# Fitting an antibody to a Bacillaceae UPF0223 protein

The target is a UPF0223 family protein from Bacillaceae, or possibly one domain of it: MSDQVYFPISQNWSTEEVIDVVQFFEVVHQAYMKGASREEIMSAYRAFQQVVPSKSEEKQHFKEYEKQSGEIPFYVVRNAKQAKAGAIIRMN

The starting binder is an antibody Fv: VH: EVQLLESGGGLVQPGGSLRLSCAVSGITDRIYFINWVRQAPGKGLEWIGIILGSIIKNYATWAKGRFTISRDNSKNTVYLQMNSLRAEDTAVYYCARDELGPSGSLTIALWGQGTLVTVSS VL: DIQMTQSPSSVSASVGDRVTITCQSSPSDIKIDKSWYQQKPGKAPKLLIYEVSKLQSGVPSRFSGSGSGTDFTLTISSLQPEDFATYYCGGFVLSLLLGTFGGGTKVEIK

A model of the two together, with the target as the first chain:
Amino acid sequence: MSDQVYFPISQNWSTEEVIDVVQFFEVVHQAYMKGASREEIMSAYRAFQQVVPSKSEEKQHFKEYEKQSGEIPFYVVRNAKQAKAGAIIRMN
Amino acid sequence: EVQLLESGGGLVQPGGSLRLSCAVSGITDRIYFINWVRQAPGKGLEWIGIILGSIIKNYATWAKGRFTISRDNSKNTVYLQMNSLRAEDTAVYYCARDELGPSGSLTIALWGQGTLVTVSS
Amino acid sequence: DIQMTQSPSSVSASVGDRVTITCQSSPSDIKIDKSWYQQKPGKAPKLLIYEVSKLQSGVPSRFSGSGSGTDFTLTISSLQPEDFATYYCGGFVLSLLLGTFGGGTKVEIK
Repeated sequence: MSDQVYFPISQNWSTEEVIDVVQFFEVVHQAYMKGASREEIMSAYRAFQQVVPSKSEEKQHFKEYEKQSGEIPFYVVRNAKQAKAGAIIRMN
Repeated sequence: EVQLLESGGGLVQPGGSLRLSCAVSGITDRIYFINWVRQAPGKGLEWIGIILGSIIKNYATWAKGRFTISRDNSKNTVYLQMNSLRAEDTAVYYCARDELGPSGSLTIALWGQGTLVTVSS
Repeated sequence: DIQMTQSPSSVSASVGDRVTITCQSSPSDIKIDKSWYQQKPGKAPKLLIYEVSKLQSGVPSRFSGSGSGTDFTLTISSLQPEDFATYYCGGFVLSLLLGTFGGGTKVEIK
């Protein structure tokens, strides 16, 4: 893995919006590590969507994150949406 | 009260590696910004890189490839891994935390005391 | 990368003098969070001014910051013995997660 890191931040985002975006990708990463609850993932994703409401922009950010991390946010969100309440989503 | 304490400095031979630690205490937020900054003897401040949370990072161009910032959330500790060290990497290394200003700015505000790394034969 | 061009590199001054230090940031087309730091020998830097002109808690009112666009200044209205130190401007760009410092200004006793 390169020392380069995903950098999803827009100039238009306030600091609070940046934190919400980062929280989502932290939860995606958690799902690839120890696991994350369905509720944690969906809560973080909804906060992310408030900052990035365009699906086109969402896909761009997801693709850039995947390129740098090897983790796939789309699959994490999909698995959480399909899971029962209280489920722990583990991608490994 | 938020405090930062660097450790892990010392003498290392050229070509060697060293991992510095920044112990962070007194933080209640789960997301915070930690920078690494260095200062060679008699020289100015040189920004190395930053980590936001545990995975979002960036580095000065000169540091990319040799220096890696990481975080262990379970220990509230941020690390600086330095590889392929050279004499010019001799410096005091600081970790420093950003604070959010009332207009939404982020400013490096709280500094640790620093840890000395000496790269010499 | 962002750059801070700080001048002068040193100032020789007496107690009571007004001292002005300047910094120019680049590029001009991105929001840069601008700050000033004081560092005494053997000590960590200390934040003096953030958001161009806002005084950090506990910093004496003889310190002030001003500026617009890419140019900003630190002024010490009446230099005190404890103000002999090195001063750095700093910049941070949230959208790029990049920081930088100016080259420093050593304020020395005349």

All structures and binding effects here are computed estimates that only experiments could confirm. Numbering is sequential along each chain; H: and L: mark the antibody's heavy and light chains, and unprefixed residues belong to the target.

The Fv sits across a helix and the target's N-terminal loop. In CDR-H2, H:L52 and H:I56 rest on V22, while H:S54 and H:I55 hydrogen-bond to E26. CDR-H3 meets T15, and CDR-L3 reaches from T15 and V18 to loop residues F7, I9 and Q11. Each round is compared with the parent sequence, the best design so far.

1. Would H:I56P, H:K57N, H:N58D and L:L94G strengthen the binder's grip? No, predicted binding falls sharply. The parent has H:I56 against V22, H:K57 against V5, H:N58 grazing F7 and L:L94 on T15 and V18. The variant cannot be placed reliably. Proline may distort CDR-H2, and glycine gives up a hydrophobic side chain, but their effects cannot be separated.

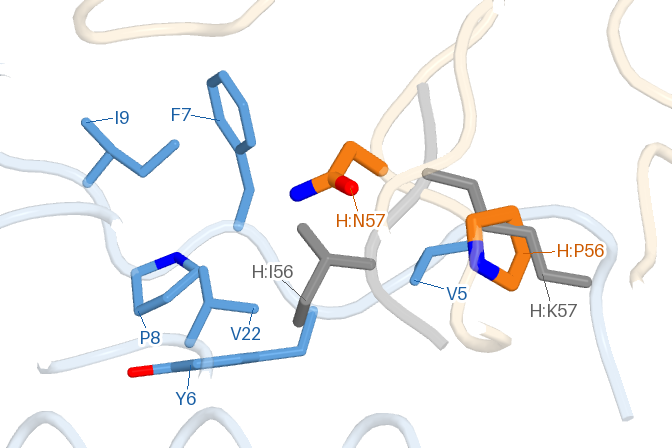
H:I56P and H:K57N overlaid on the parent's pose near V5, F7 and V22, with old side chains gray, new ones orange and target residues blue. Throughout, dashed lines are the polar contacts of just the one model drawn; the text goes by what most predictions agree on, which may be fewer bonds.

2. Should the combination of H:I55D, H:L100I, L:L94H and L:L96M be avoided? Yes, modelled binding drops steeply. No dependable pose emerges. H:I55 normally lies against H29 and Y65 with its backbone bonded to E26, so aspartate could bring like charges together. Histidine also makes the contact with T15 and V18 more polar, so the cause stays open.

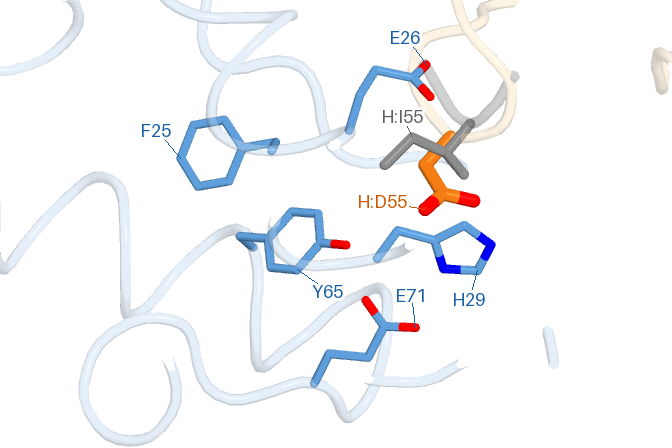
H:I55D overlaid on the parent's pose near E26, H29 and Y65.

3. What verdict describes the predicted effect of H:L52D, H:Y59W, H:G104Y and H:L106N? Decline, and a large one. The variant's position is uncertain. Aspartate replaces the leucine covering V22, and tryptophan enlarges the ring beside D3. At T15, asparagine replaces another leucine, while tyrosine may crowd the backbone hydrogen bond from H:G104.

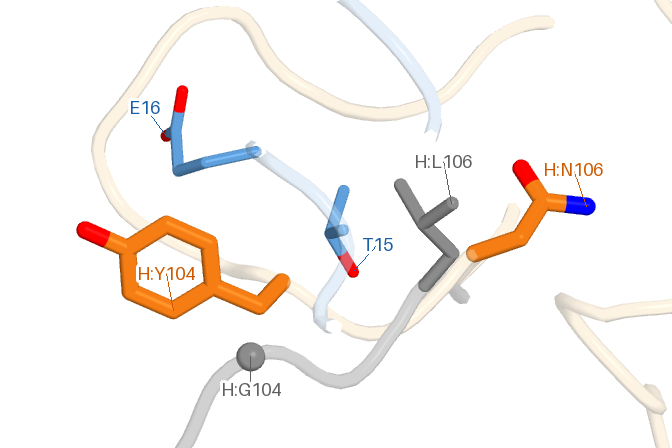
H:G104Y and H:L106N overlaid on the parent's pose beside T15 and E16.

4. True or false: H:Y59F makes a weaker binder? False, predicted binding barely shifts. The tyrosine leans on D3, and the phenylalanine on neighboring Q4. The hydroxyl seems dispensable at this stage, and the parent stays.

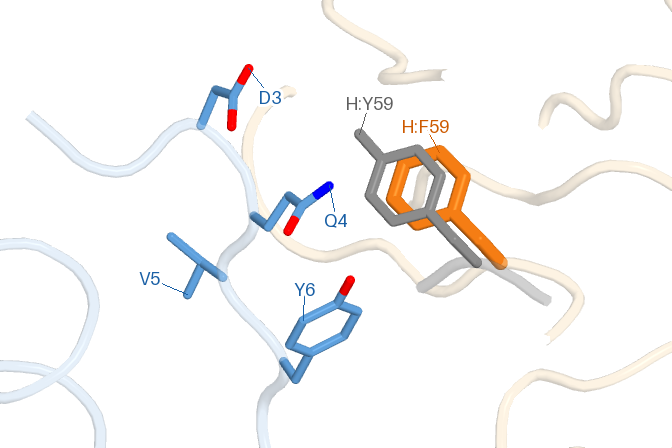
H:Y59F beside D3 and Q4.

5. Would H:G53R, H:I56V, L:S95G and L:L97R tighten the grip? No, it is predicted to weaken greatly. Without a trustworthy pose, only the old contacts offer clues. Arginine replaces both a glycine close to E26 and the leucine on hydrophobic F7 and I9, while the side chains facing V22 and Q11 shrink.

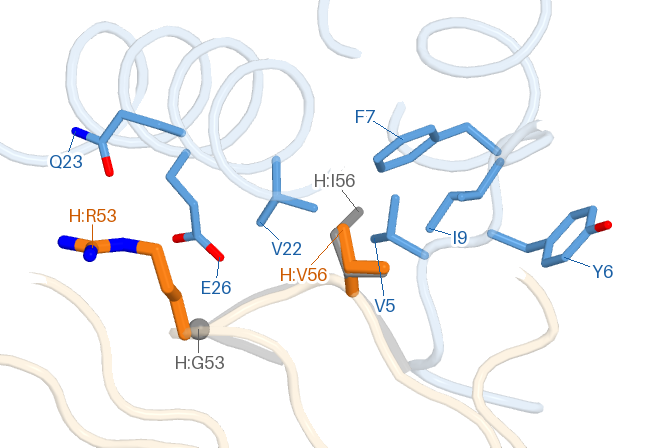
H:I56V and H:G53R near F7, V22 and E26.

6. Should H:N58D, H:L100P, H:L106R and L:I30L be avoided? Not necessarily, since together they are computed to be neutral. H:P100 still touches T15, but H:R106 loses the leucine's contact there. H:D58 brushes Y6 instead of F7, and L:L30 loses a faint touch on Q11. These contacts may contribute little, or the changes may offset one another. The parent is unchanged.

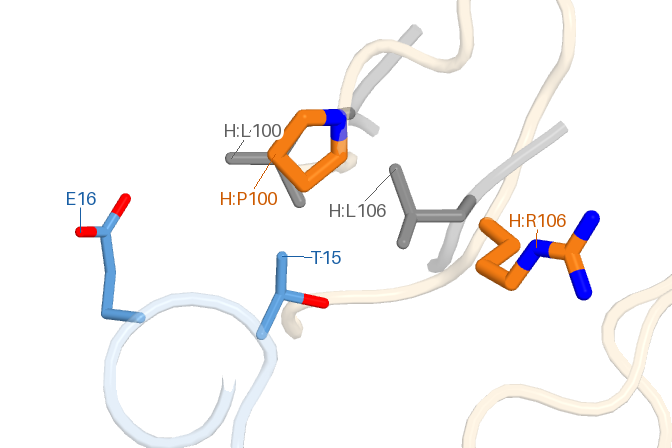
H:L100P and H:L106R near T15 and E16.

7. What does L:S95Y do to predicted binding? Improvement. The CDR-L3 serine only rests against Q11, whereas tyrosine also covers I9 and hydrogen-bonds to Q11. A ring with a polar tip plausibly suits this pairing of a hydrophobic side chain and an amide. L:Y95 enters the parent sequence.

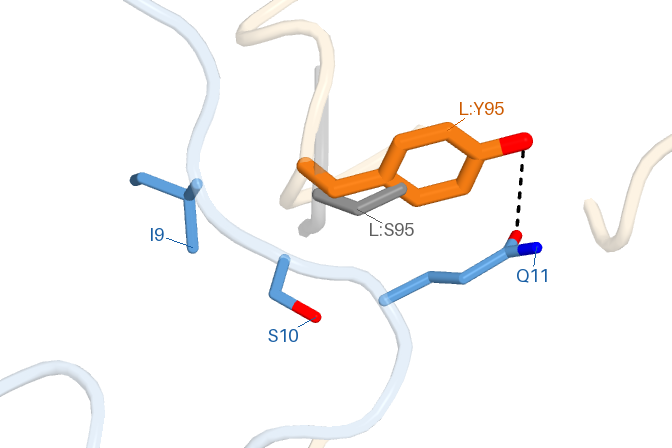
L:S95Y beside I9, S10 and Q11.

8. True or false: L:L94M weakens binding? False, the prediction hardly moves. Leucine contacts V18 in this parent, and methionine contacts both V18 and T15. Either flexible hydrophobic side chain appears adequate, and leucine stays.

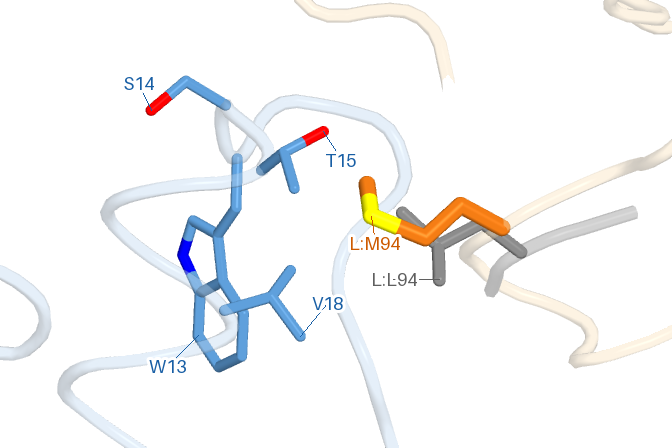
L:L94M beside T15 and V18.

9. Would H:R30F with H:L100I strengthen the grip? Yes, modelled binding improves. In CDR-H1, a salt bridge to E40 gives way to a phenylalanine lying against Q23 and E26. In CDR-H3, isoleucine keeps leucine's contact with T15. The gain could come from the ring or from a better fit at T15, and both substitutions carry forward.

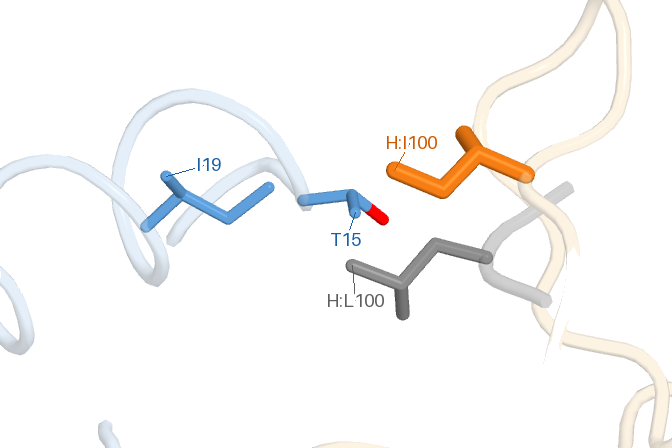
H:L100I near T15 and I19.

10. Should H:F30R, H:I56F, H:K57V and L:L98Q be avoided? No, they boost predicted binding and all join the parent sequence. H:I56 touches F7 and V22, but phenylalanine additionally reaches V5, F25 and Y65, bridging loop and helices. H:V57 loses lysine's hydrogen bond to the S2 backbone, keeps the backbone pairing with V5 and leans on Q4. The restored H:R30 only grazes Q23, position L:98 has no lasting contact either way, and H:L106 leaves T15. Filling the largely aromatic patch is a plausible explanation, though H:I56F is not tested alone.

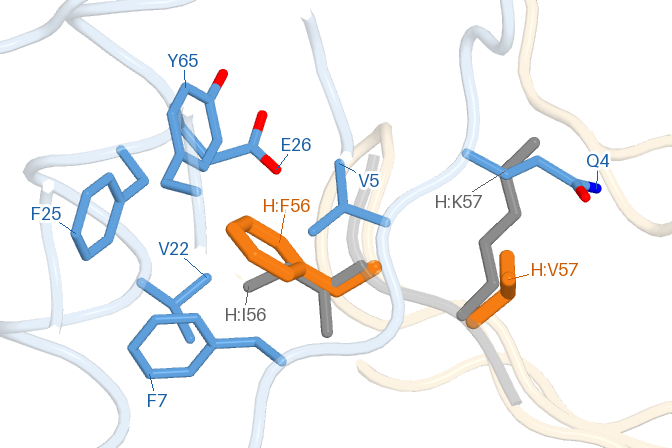
H:I56F and H:K57V among Q4, V5, F7, V22, F25 and Y65.

11. Which verdict sums up the computed effect of L:L94P? Decline. Proline keeps T15 but loses V18, and neighboring L:Y95 loses both its contact with I9 and its hydrogen bond to Q11. The rigid residue probably reshapes CDR-L3. New contacts elsewhere, including H:L106 on T15 and L:L97 on F7, do not compensate.

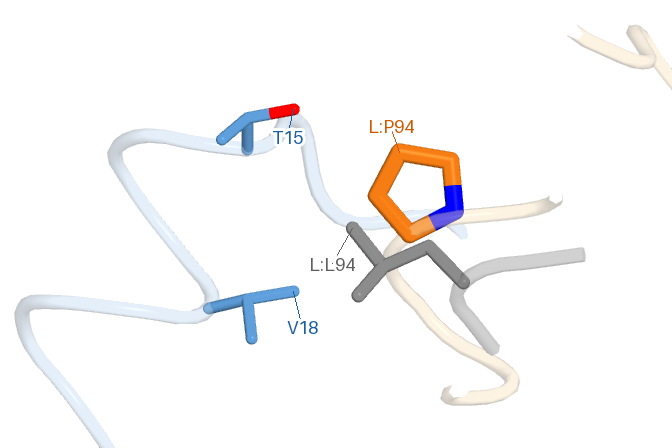
L:L94P beside T15 and V18.

12. True or false: H:G53K, H:Y59Q, L:Y95V and L:L96T make a weaker binder? True, it is predicted to be much weaker. H:K53 packs against E26, but forms no salt bridge. H:Q59 lacks the hydrogen bond that tyrosine now makes to Q4, and L:V95 touches Q11 without bonding to it or reaching I9. L:T96 and H:N58 both lose touch with Y6. Together these changes seem to loosen the hold on the N-terminal loop.

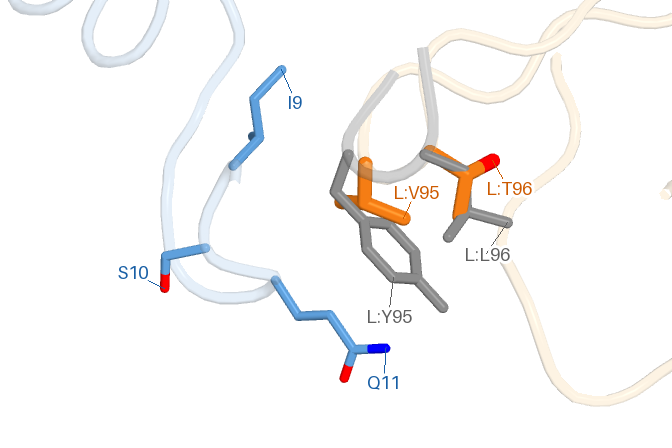
L:Y95V and L:L96T near I9, S10 and Q11.

13. Would H:I31V, H:I100T, L:L94R and L:L97F improve the grip? No, modelled binding falls a long way. H:V31 retains I19, V22 and Q23, and L:F97 adds V18 to its contact with I9. However, H:T100 and L:R94 only skim T15, the arginine loses V18, and L:Y95 no longer bonds to Q11. Trading hydrophobic packing for polar groups around T15 may account for the drop.

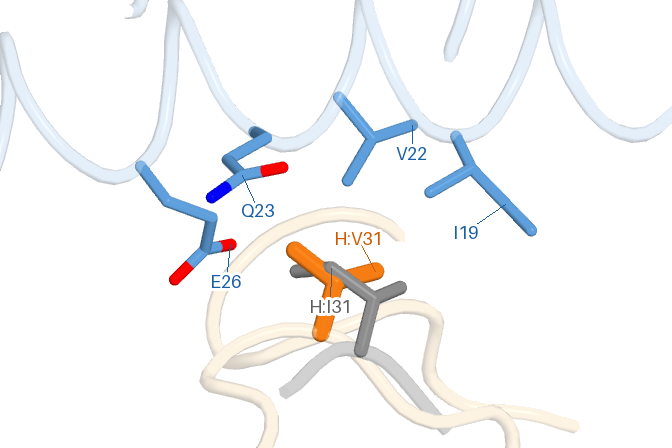
H:I31V beside I19, V22 and Q23.

14. Should H:F56Y, H:Y59W, H:I100Q and L:L94E be avoided? Yes, predicted binding drops. H:Y56 keeps F7 and V22 but loses V5, F25 and Y65, perhaps because the hydroxyl fits poorly there. H:W59 forfeits the hydrogen bond to Q4, and H:Q100 only brushes T15. L:E94 gains a hydrogen bond to T15 but gives up V18, while H:G104 loses its own bond to T15.

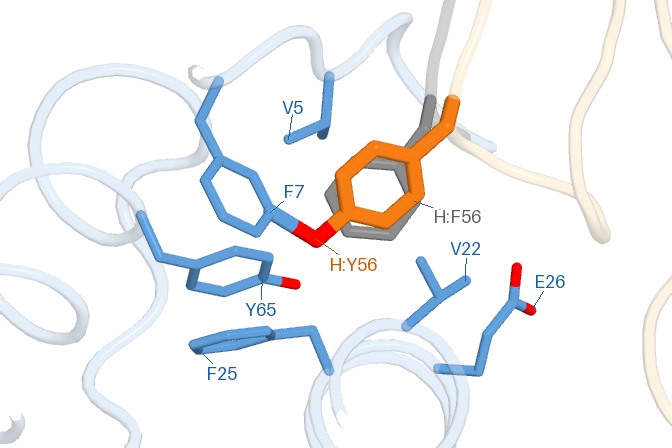
H:F56Y among V5, F7, V22, F25 and Y65.

15. How would one word describe the predicted result of H:F56N with L:Y95V? Decline. The small, polar asparagine retains only F7 from phenylalanine's patch, and valine again lacks tyrosine's reach to I9 and bond to Q11. Both rings' contacts shrink at once, so the loss cannot be divided between them.

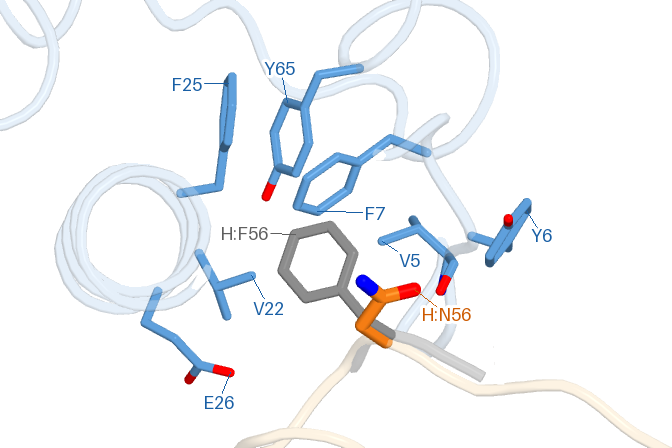
H:F56N near F7, V22, F25 and Y65.

The best design overall comes from round 10. It carries H:I56F, H:K57V, H:L100I, L:S95Y and L:L98Q, has a confidently modelled interface, and is predicted to bind far better than the start.

Its sequence is: VH: EVQLLESGGGLVQPGGSLRLSCAVSGITDRIYFINWVRQAPGKGLEWIGIILGSIFVNYATWAKGRFTISRDNSKNTVYLQMNSLRAEDTAVYYCARDEIGPSGSLTIALWGQGTLVTVSS VL: DIQMTQSPSSVSASVGDRVTITCQSSPSDIKIDKSWYQQKPGKAPKLLIYEVSKLQSGVPSRFSGSGSGTDFTLTISSLQPEDFATYYCGGFVLYLLQGTFGGGTKVEIK

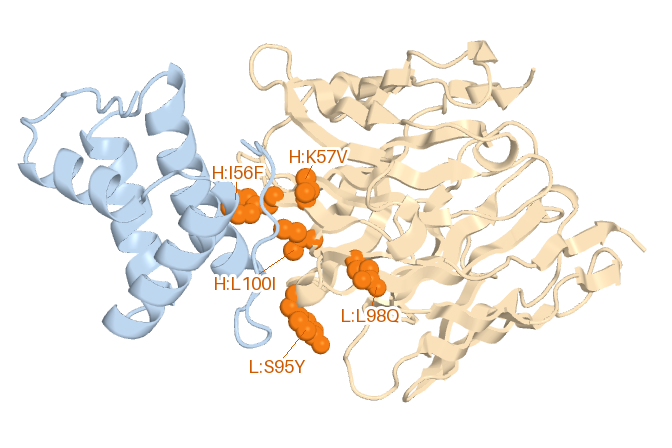
The final complex, with the target pale blue, the binder pale orange and side chains that differ from the start as orange spheres.

The predictions favor a binder that holds the helical face and the N-terminal loop together. The clearest preference is tyrosine at L:95, covering I9 and bonding to Q11. Phenylalanine at H:56, among V5, F7, V22, F25 and Y65, is also favored, although that evidence comes from combined substitutions. L:94 suits leucine or methionine against T15 and V18.

Around these, the best model keeps aliphatic side chains at H:31 and H:52 on V22, H:55 on H29 and Y65, H:100 on T15 and L:97 on I9. Hydrogen bonds link H:S54 to E26, H:Y59 to Q4, the H:G104 backbone to T15, and the backbones of H:I55 and H:V57 to V5. The predictions argue against proline at L:94 and, more tentatively, against shrinking the rings at H:56 and L:95 or putting polar or charged groups at H:52, H:55, H:56, H:100, L:94 and L:97.